# Reshaping an antibody Fv against a Rieske protein

The target is a Rieske (2Fe-2S) protein from Planctomycetota, or possibly one domain of it.

Target sequence: MVREMESTGKPAKRYITVAHLEELPEGGSLLVQKDGHDIALFRVQDEVFAMSDLCPHMGDSLSAGQLWEGTIICPRHMWAFRLKDGVCEDVPNLRATLYEVRLVEGEIQVALPPERPPLSAETGECGDCNCGR

Starting antibody: VH: DVQLQESGPSLVKPSQTLSLTCSVTGDSIEGDGRSWIRKFPGNRLEYMGYVPYSGRAYYNPSLKSRISITRDTSKNQYYLDLNSVTTEDTATYYCANALLEYWGQGTLVTVSA VL: DIVLTQSPATLSVTPGNSVSLSCRASQSVRDYFHWYQQKSHESPRLLIKAADELESGIPSRFSGSGSGTDFTLSINSVETEDFGMYFCQQHSLVPLTFGGGTKLEIK

The target site combines exposed hydrophobic residues (Trp68, Met78), acidic ones (Asp60, Glu69, Glu89, Asp90), Gln66, and a loop bearing Pro75, Arg76 and His77. Antibody residues are labelled heavy or light and numbered sequentially along each chain. All structures and binding outcomes here were computed, and none was measured.

## Trial 1

The heavy chain received arginine in place of Ser54, tyrosine in place of Arg56 and tyrosine in place of Ala98, and the light chain glutamate in place of Ala50. Predicted binding was greatly reduced.

Heavy Ser54 had hydrogen-bonded to target Glu89, while heavy Arg56 had formed salt bridges with Glu69 and Glu89. Losing that charge pairing may have mattered, but the mutant could not be placed reliably, so its contacts are unknown.

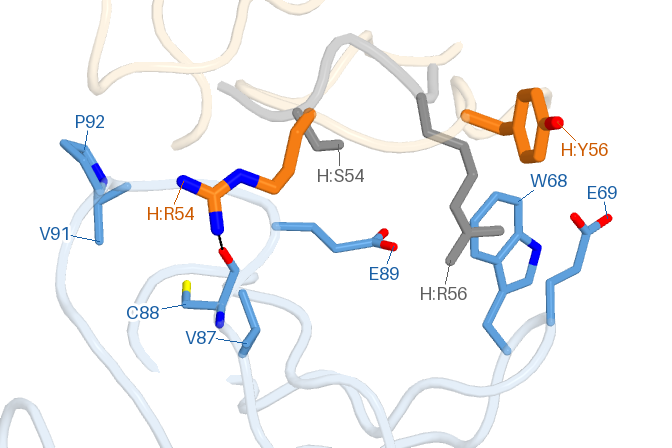
Heavy Ser54 to arginine and Arg56 to tyrosine near target Trp68, Glu69 and Glu89, with old side chains gray, new ones orange and target residues blue. Each close-up shows one of several predicted models, with close polar atoms joined by dashes; a bond that most other predictions lack is treated as absent in the text.

## Trial 2

With glycine in place of heavy Asp32, phenylalanine in place of heavy Tyr53, leucine in place of light Arg30 and glutamate in place of light Asp31, the antibody was predicted to bind worse.

Heavy Phe53 still rested against target Asp90 and Pro92. Light Glu31 kept the salt bridge to target Arg76, but its longer side chain came close to Asp60, a possible source of repulsion. Light His91 also lost its packing against Arg76.

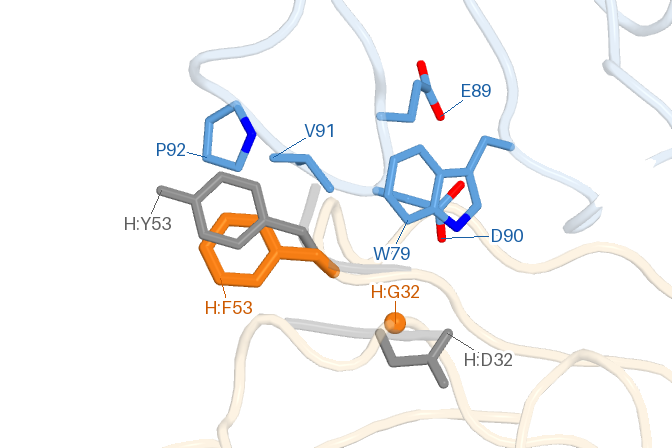
Heavy Tyr53 to phenylalanine and Asp32 to glycine, with target Asp90, Val91 and Pro92.

## Trial 3

Tryptophan in place of heavy Tyr58, together with leucine in place of light Val94, was predicted to strengthen binding. Both were carried forward in the best design so far.

The partners stayed the same: heavy Trp58 lay against target Trp68, and light Leu94 met Met78 while keeping a backbone hydrogen bond to Gln66. The larger side chains probably covered this hydrophobic patch more fully, though their contributions cannot be separated.

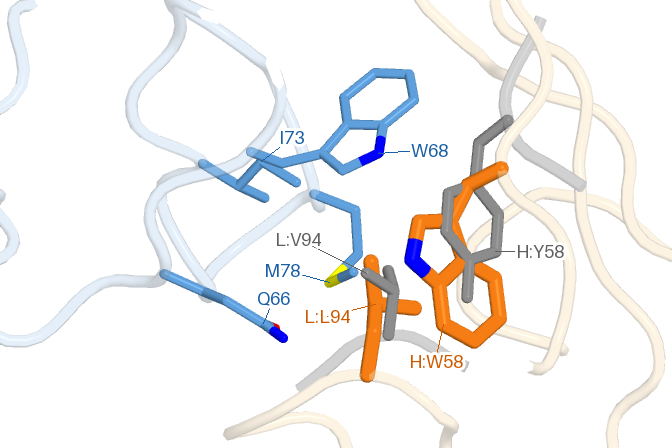
Light Val94 to leucine and heavy Tyr58 to tryptophan, with target Gln66, Trp68 and Met78.

## Trial 4

This variant had asparagine in place of heavy Ser54, tyrosine in place of heavy Leu99, glycine in place of light Ser92 and valine in place of light Leu93. It was expected to be a much weaker binder.

Heavy Leu99 had nestled against target His77 and Met78, whereas tyrosine met only His77. The shorter light Val93 just grazed target Gln66, and heavy Arg56 lost its Trp68 contact and Glu89 salt bridge. Looser packing in several places may explain the drop.

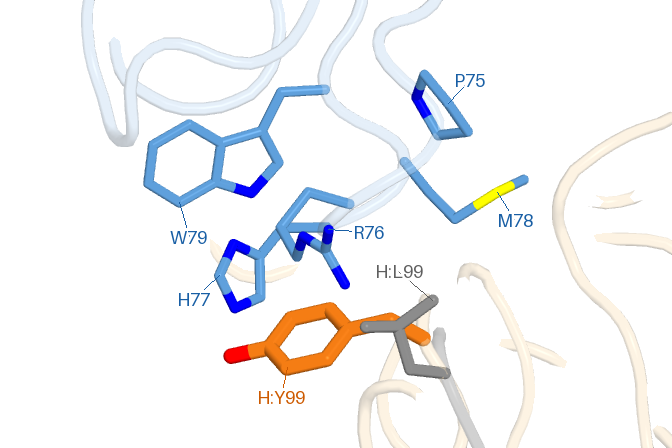
Heavy Leu99 to tyrosine beside target His77 and Met78.

## Trial 5

Methionine in place of heavy Leu99 accompanied three light-chain mutations: asparagine in place of Tyr32, methionine in place of His91 and phenylalanine in place of Ser92. The set was computed to be highly unfavorable.

No dependable complex emerged. Previously, light Tyr32 and His91 had rested against target Arg76 and hydrogen-bonded to Asp60 and the Pro75 backbone, respectively. Removing both rings plausibly undid the hold on that loop.

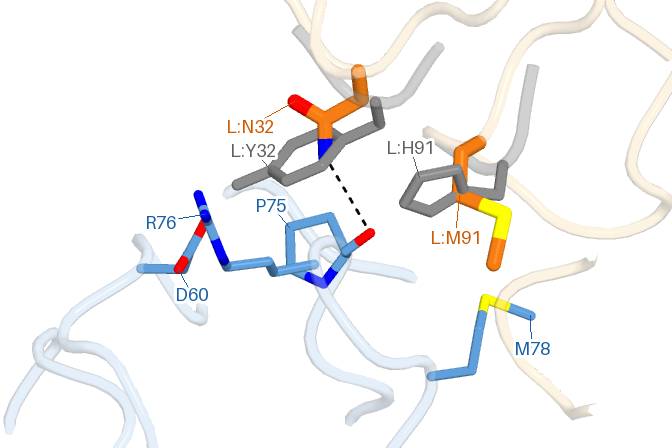
Light Tyr32 to asparagine and His91 to methionine, with target Asp60, Pro75 and Arg76.

## Trial 6

Tyrosine in place of heavy Arg56 and tyrosine in place of light Leu94 were predicted to weaken binding sharply.

Light Tyr94 kept the old contacts and added target Ile73. Heavy Tyr56, however, only brushed target Glu89, giving up arginine's salt bridges and its packing against Trp68. A neutral ring seems a poor match for this acidic spot. Heavy Tyr50 also lost a hydrogen bond to the target Met78 backbone.

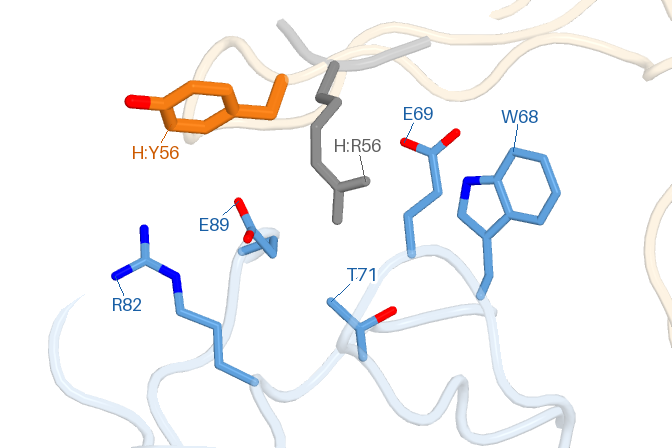
Heavy Arg56 to tyrosine near target Trp68, Glu69 and Glu89.

## Trial 7

The heavy chain took serine in place of Gly31 and serine in place of Arg56. Predicted binding fell steeply.

Short, neutral heavy Ser56 lost the salt bridges and the contact with target Trp68, and heavy Ser31 lacked glycine's backbone hydrogen bond to target Trp79. Since small and large replacements at heavy 56 had both accompanied large losses, the missing positive charge was a likely common cause.

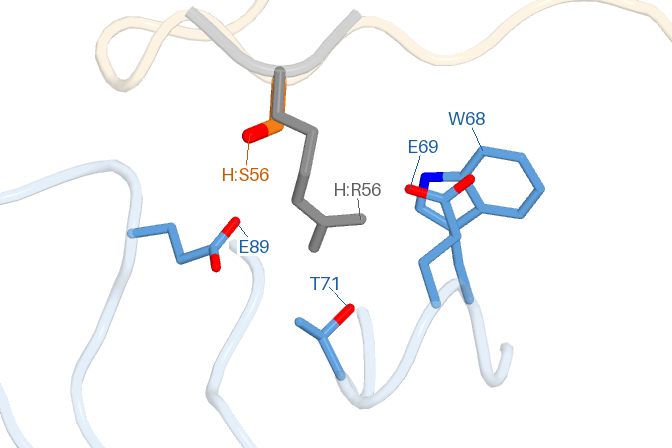
Heavy Arg56 to serine, with target Trp68, Glu69 and Glu89.

## Trial 8

Arginine in place of heavy Gly31, isoleucine in place of heavy Leu99, proline in place of light Leu93 and threonine in place of light Leu94 gave a design predicted to bind far worse.

Heavy Ile99 retained target His77 and Met78, and light Thr94 even added a hydrogen bond to Gln66. But light Pro93 scarcely reached Gln66, and the heavy 31 backbone bond to target Trp79 vanished. These shifts only partly explain so large a change.

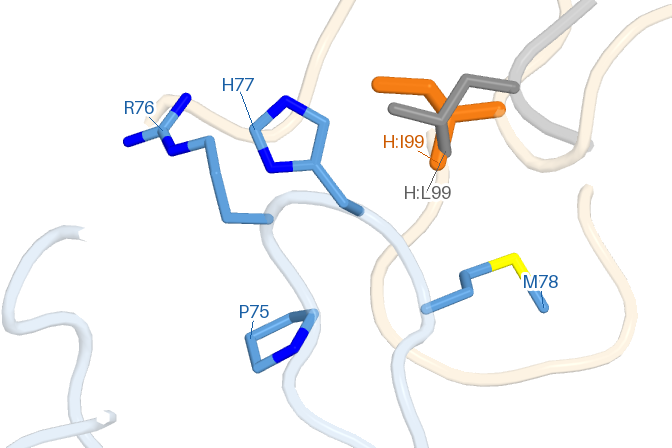
Heavy Leu99 to isoleucine next to target Arg76, His77 and Met78.

## Trial 9

With isoleucine in place of heavy Trp58 and asparagine in place of light Asp31, predicted binding was reduced.

Heavy Ile58 still met target Trp68, though with less surface to offer, and heavy Arg56 slipped off that ring. Neutral light Asn31 lost the salt bridge to target Arg76. Contacts gained elsewhere, including heavy Pro61 against Trp68, apparently did not compensate.

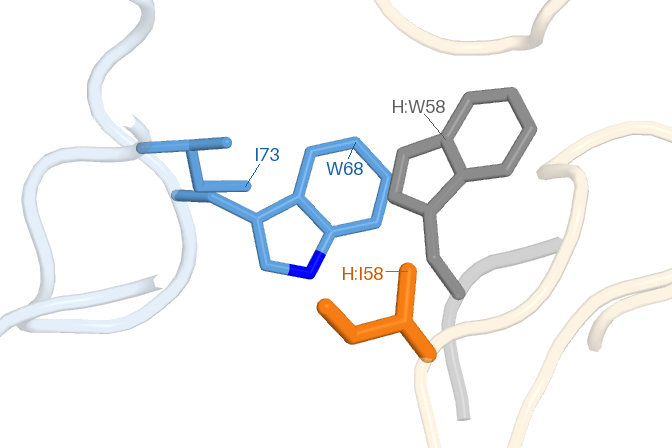
Heavy Trp58 to isoleucine, with target Trp68 and Ile73.

## Trial 10

Isoleucine in place of heavy Trp58 and asparagine in place of light Asp31 returned, joined by arginine in place of heavy Pro52 and isoleucine in place of light Leu94. The combination was computed to be unfavorable.

Heavy Arg52 gained a salt bridge to target Asp90 and a hydrogen bond to the Met78 backbone, and light Ile94 reached Trp68. Yet light Asn31 offered target Arg76 only a hydrogen bond, and heavy Arg56 again left Trp68. The losses shared with trial 9 may have outweighed the gains.

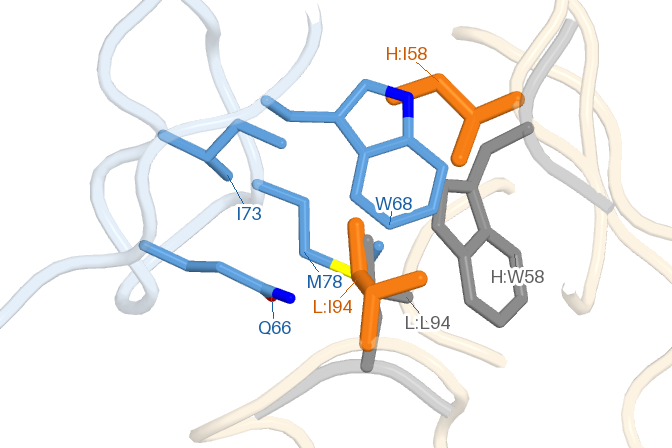
Light Leu94 and heavy Trp58, each changed to isoleucine, with target Gln66, Trp68 and Met78.

## Trial 11

Leucine in place of heavy Pro52 came with serine in place of light Arg30, serine in place of light Asp52 and lysine in place of light Ser92. Predicted binding was improved, and all four entered the best design so far.

Where proline had only skimmed target Asp90, heavy Leu52 fitted against Trp68, Glu89 and Asp90, and neighboring heavy Tyr53 gained a backbone hydrogen bond to Asp90. The long light Lys92 hydrogen-bonded to the target Ala64 backbone. Neither new serine made lasting contact, so the leucine and lysine were the likelier contributors.

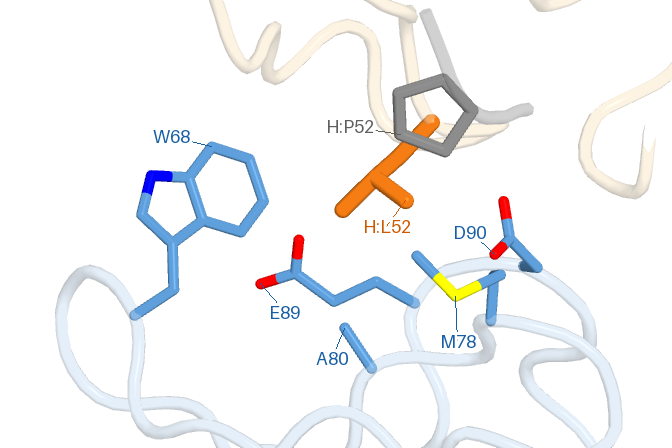
Heavy Pro52 to leucine among target Trp68, Glu89 and Asp90.

## Trial 12

Phenylalanine in place of heavy Trp58, heavy Leu99 and light Tyr32, plus isoleucine in place of light Leu96, was predicted to weaken binding.

Heavy Phe58 stayed against target Trp68. Light Phe32, lacking a hydroxyl, lost the hydrogen bond to target Asp60. Heavy Phe99 kept His77 but lost Arg76 and Met78, and light Ile96 also withdrew from Met78. Leucine's shape may suit the surface around this methionine better.

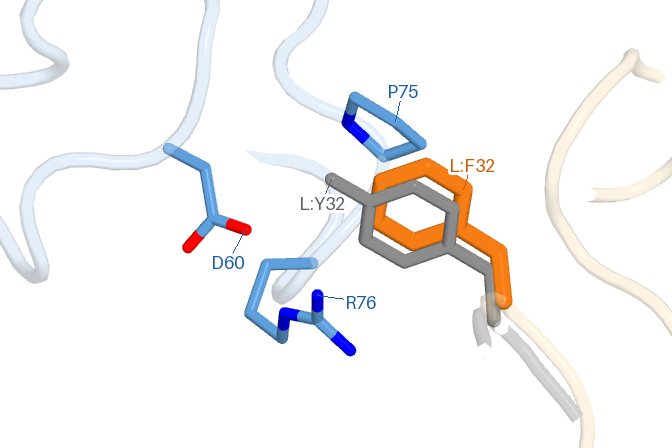
Light Tyr32 to phenylalanine, with target Asp60, Pro75 and Arg76.

## Trial 13

Asparagine in place of heavy Ile29 and isoleucine in place of heavy Glu30 left predicted binding essentially unchanged.

Heavy Glu30 had made only glancing contact with target Asp90 and Val91, and neither new residue engaged the target. There was apparently little to lose here.

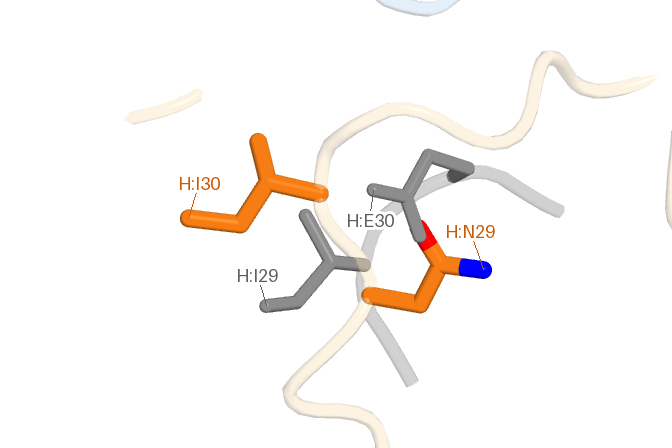
Heavy Glu30 to isoleucine and Ile29 to asparagine, with the old binder overlaid on the new pose and no target residue near enough to draw.

## Trial 14

Isoleucine in place of heavy Glu30 was combined with three light-chain reversions: aspartate in place of Ser52, serine in place of Lys92 and valine in place of Leu94. The result was expected to be a weaker binder.

Light Ser92 lost the hydrogen bond to target Ala64, and light Val94 kept its backbone bond to Gln66 but no longer reached Met78. With heavy Ile30 tolerated in trial 13 and light 52 off the interface, these shortened side chains were the probable cause.

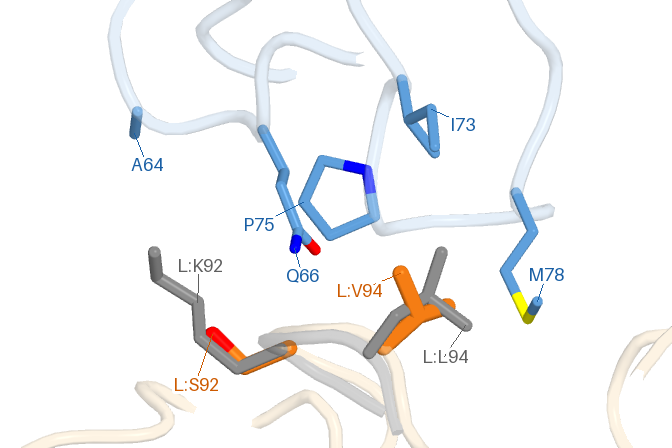
Light Leu94 to valine and Lys92 to serine, with target Ala64, Gln66 and Met78.

## Trial 15

Lysine in place of heavy Ala98 and histidine in place of light Tyr32 were computed to be strongly unfavorable.

Heavy Lys98 gained a salt bridge to target Asp90, but heavy Leu52 and Tyr53 lost contacts with that residue, suggesting that the lysine displaced them. Light His32 stayed against target Pro75 and Arg76, trading the Asp60 hydrogen bond for one to the Pro75 backbone. New polar contacts did not guarantee a better prediction.

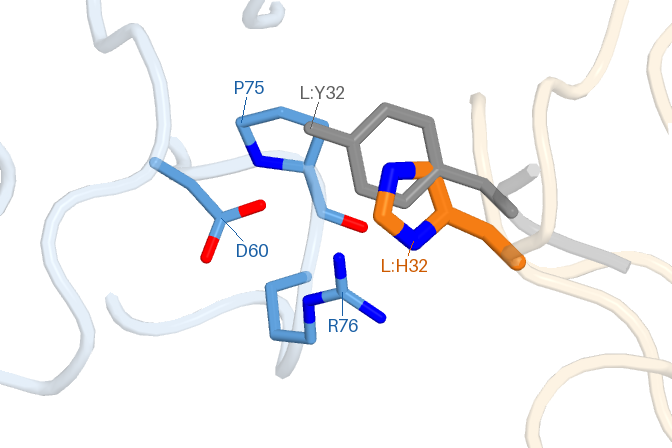
Light Tyr32 to histidine beside target Asp60, Pro75 and Arg76.

## Trial 16

Glycine in place of heavy Ile29, isoleucine in place of heavy Glu30, serine in place of heavy Gly31 and threonine in place of light Glu53 made no clear difference to predicted binding.

Only heavy Ser31 brushed the target, at Asp90 and Val91. Its tolerance here pointed toward heavy Arg56 as the costly loss in trial 7, although by now heavy Gly31 had no Trp79 bond to lose.

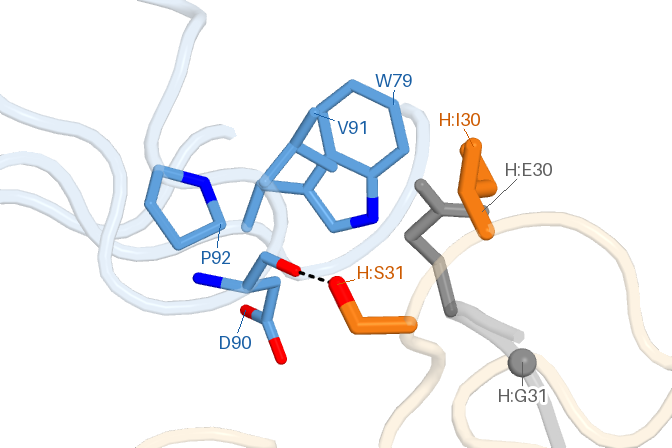
Heavy Gly31 to serine and Glu30 to isoleucine, with target Asp90 and Val91 and the old binder overlaid on the new pose.

## Trial 17

With serine in place of heavy Glu30, phenylalanine in place of heavy Tyr50, phenylalanine in place of heavy Leu99 and glutamate in place of light Leu96, the design was predicted to bind much worse.

Heavy Phe50 gained contact with target Trp68, but heavy Phe99 again lost Arg76 and Met78. Light Glu96 hardly met Met78, a hydrophobic neighbor that probably suits a charge poorly. Light Tyr32 also lost its hydrogen bond to target Asp60.

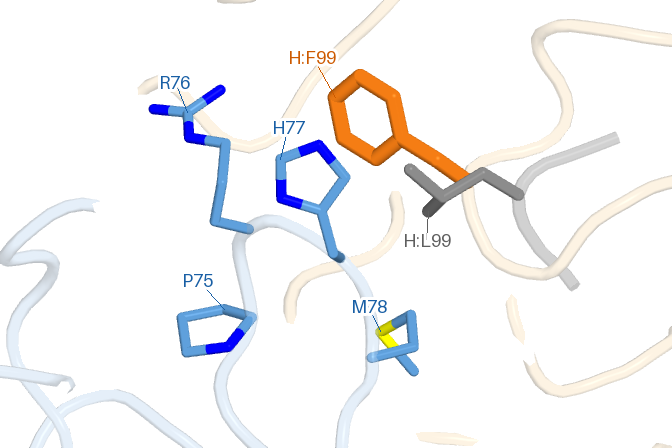
Heavy Leu99 to phenylalanine, with target Arg76, His77 and Met78.

## What this target wants

The best design overall came from trial 11, with heavy Leu52 and Trp58 and light Ser30, Ser52, Lys92 and Leu94. It was predicted to bind far better than the starting antibody, through a confidently modelled interface.

Final antibody: VH: DVQLQESGPSLVKPSQTLSLTCSVTGDSIEGDGRSWIRKFPGNRLEYMGYVLYSGRAWYNPSLKSRISITRDTSKNQYYLDLNSVTTEDTATYYCANALLEYWGQGTLVTVSA VL: DIVLTQSPATLSVTPGNSVSLSCRASQSVSDYFHWYQQKSHESPRLLIKAASELESGIPSRFSGSGSGTDFTLSINSVETEDFGMYFCQQHKLLPLTFGGGTKLEIK

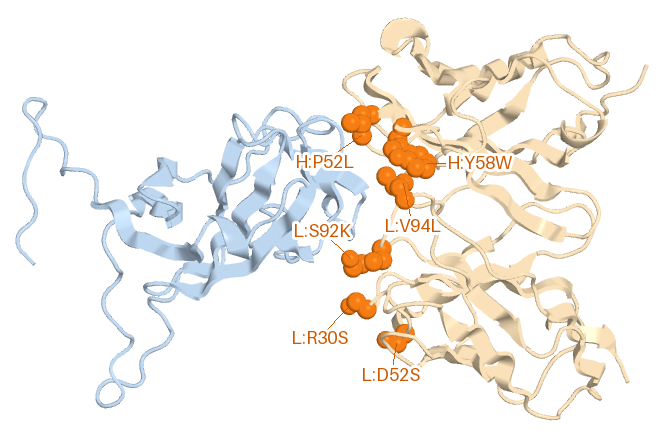
The final complex, with the target pale blue, the antibody pale orange and side chains that differ from the start as orange spheres.

Because mutations came in groups, preferences at single positions are inferences. The predictions favor hydrophobic cover for target Trp68 and Met78: tryptophan at heavy 58 and leucine at heavy 52, heavy 99, light 94 and light 96.

Around this core, they favor heavy Arg56 between target Glu69 and Glu89, heavy Tyr53 and Ser54 along Glu89 and Asp90, and light Asp31 opposite Arg76. Light Tyr32 and His91 supply rings and hydrogen bonds around target Asp60, Pro75 and Arg76, while light Lys92 and Leu93 provide the length to reach Ala64 and Gln66.

The predictions argue against neutralizing heavy 56 or light 31, replacing light Tyr32, putting an aromatic ring at heavy 99, or adding charge beside target Met78 at heavy 98 or light 96. Heavy 29 and 30 appear tolerant, but changing them brought no predicted gain.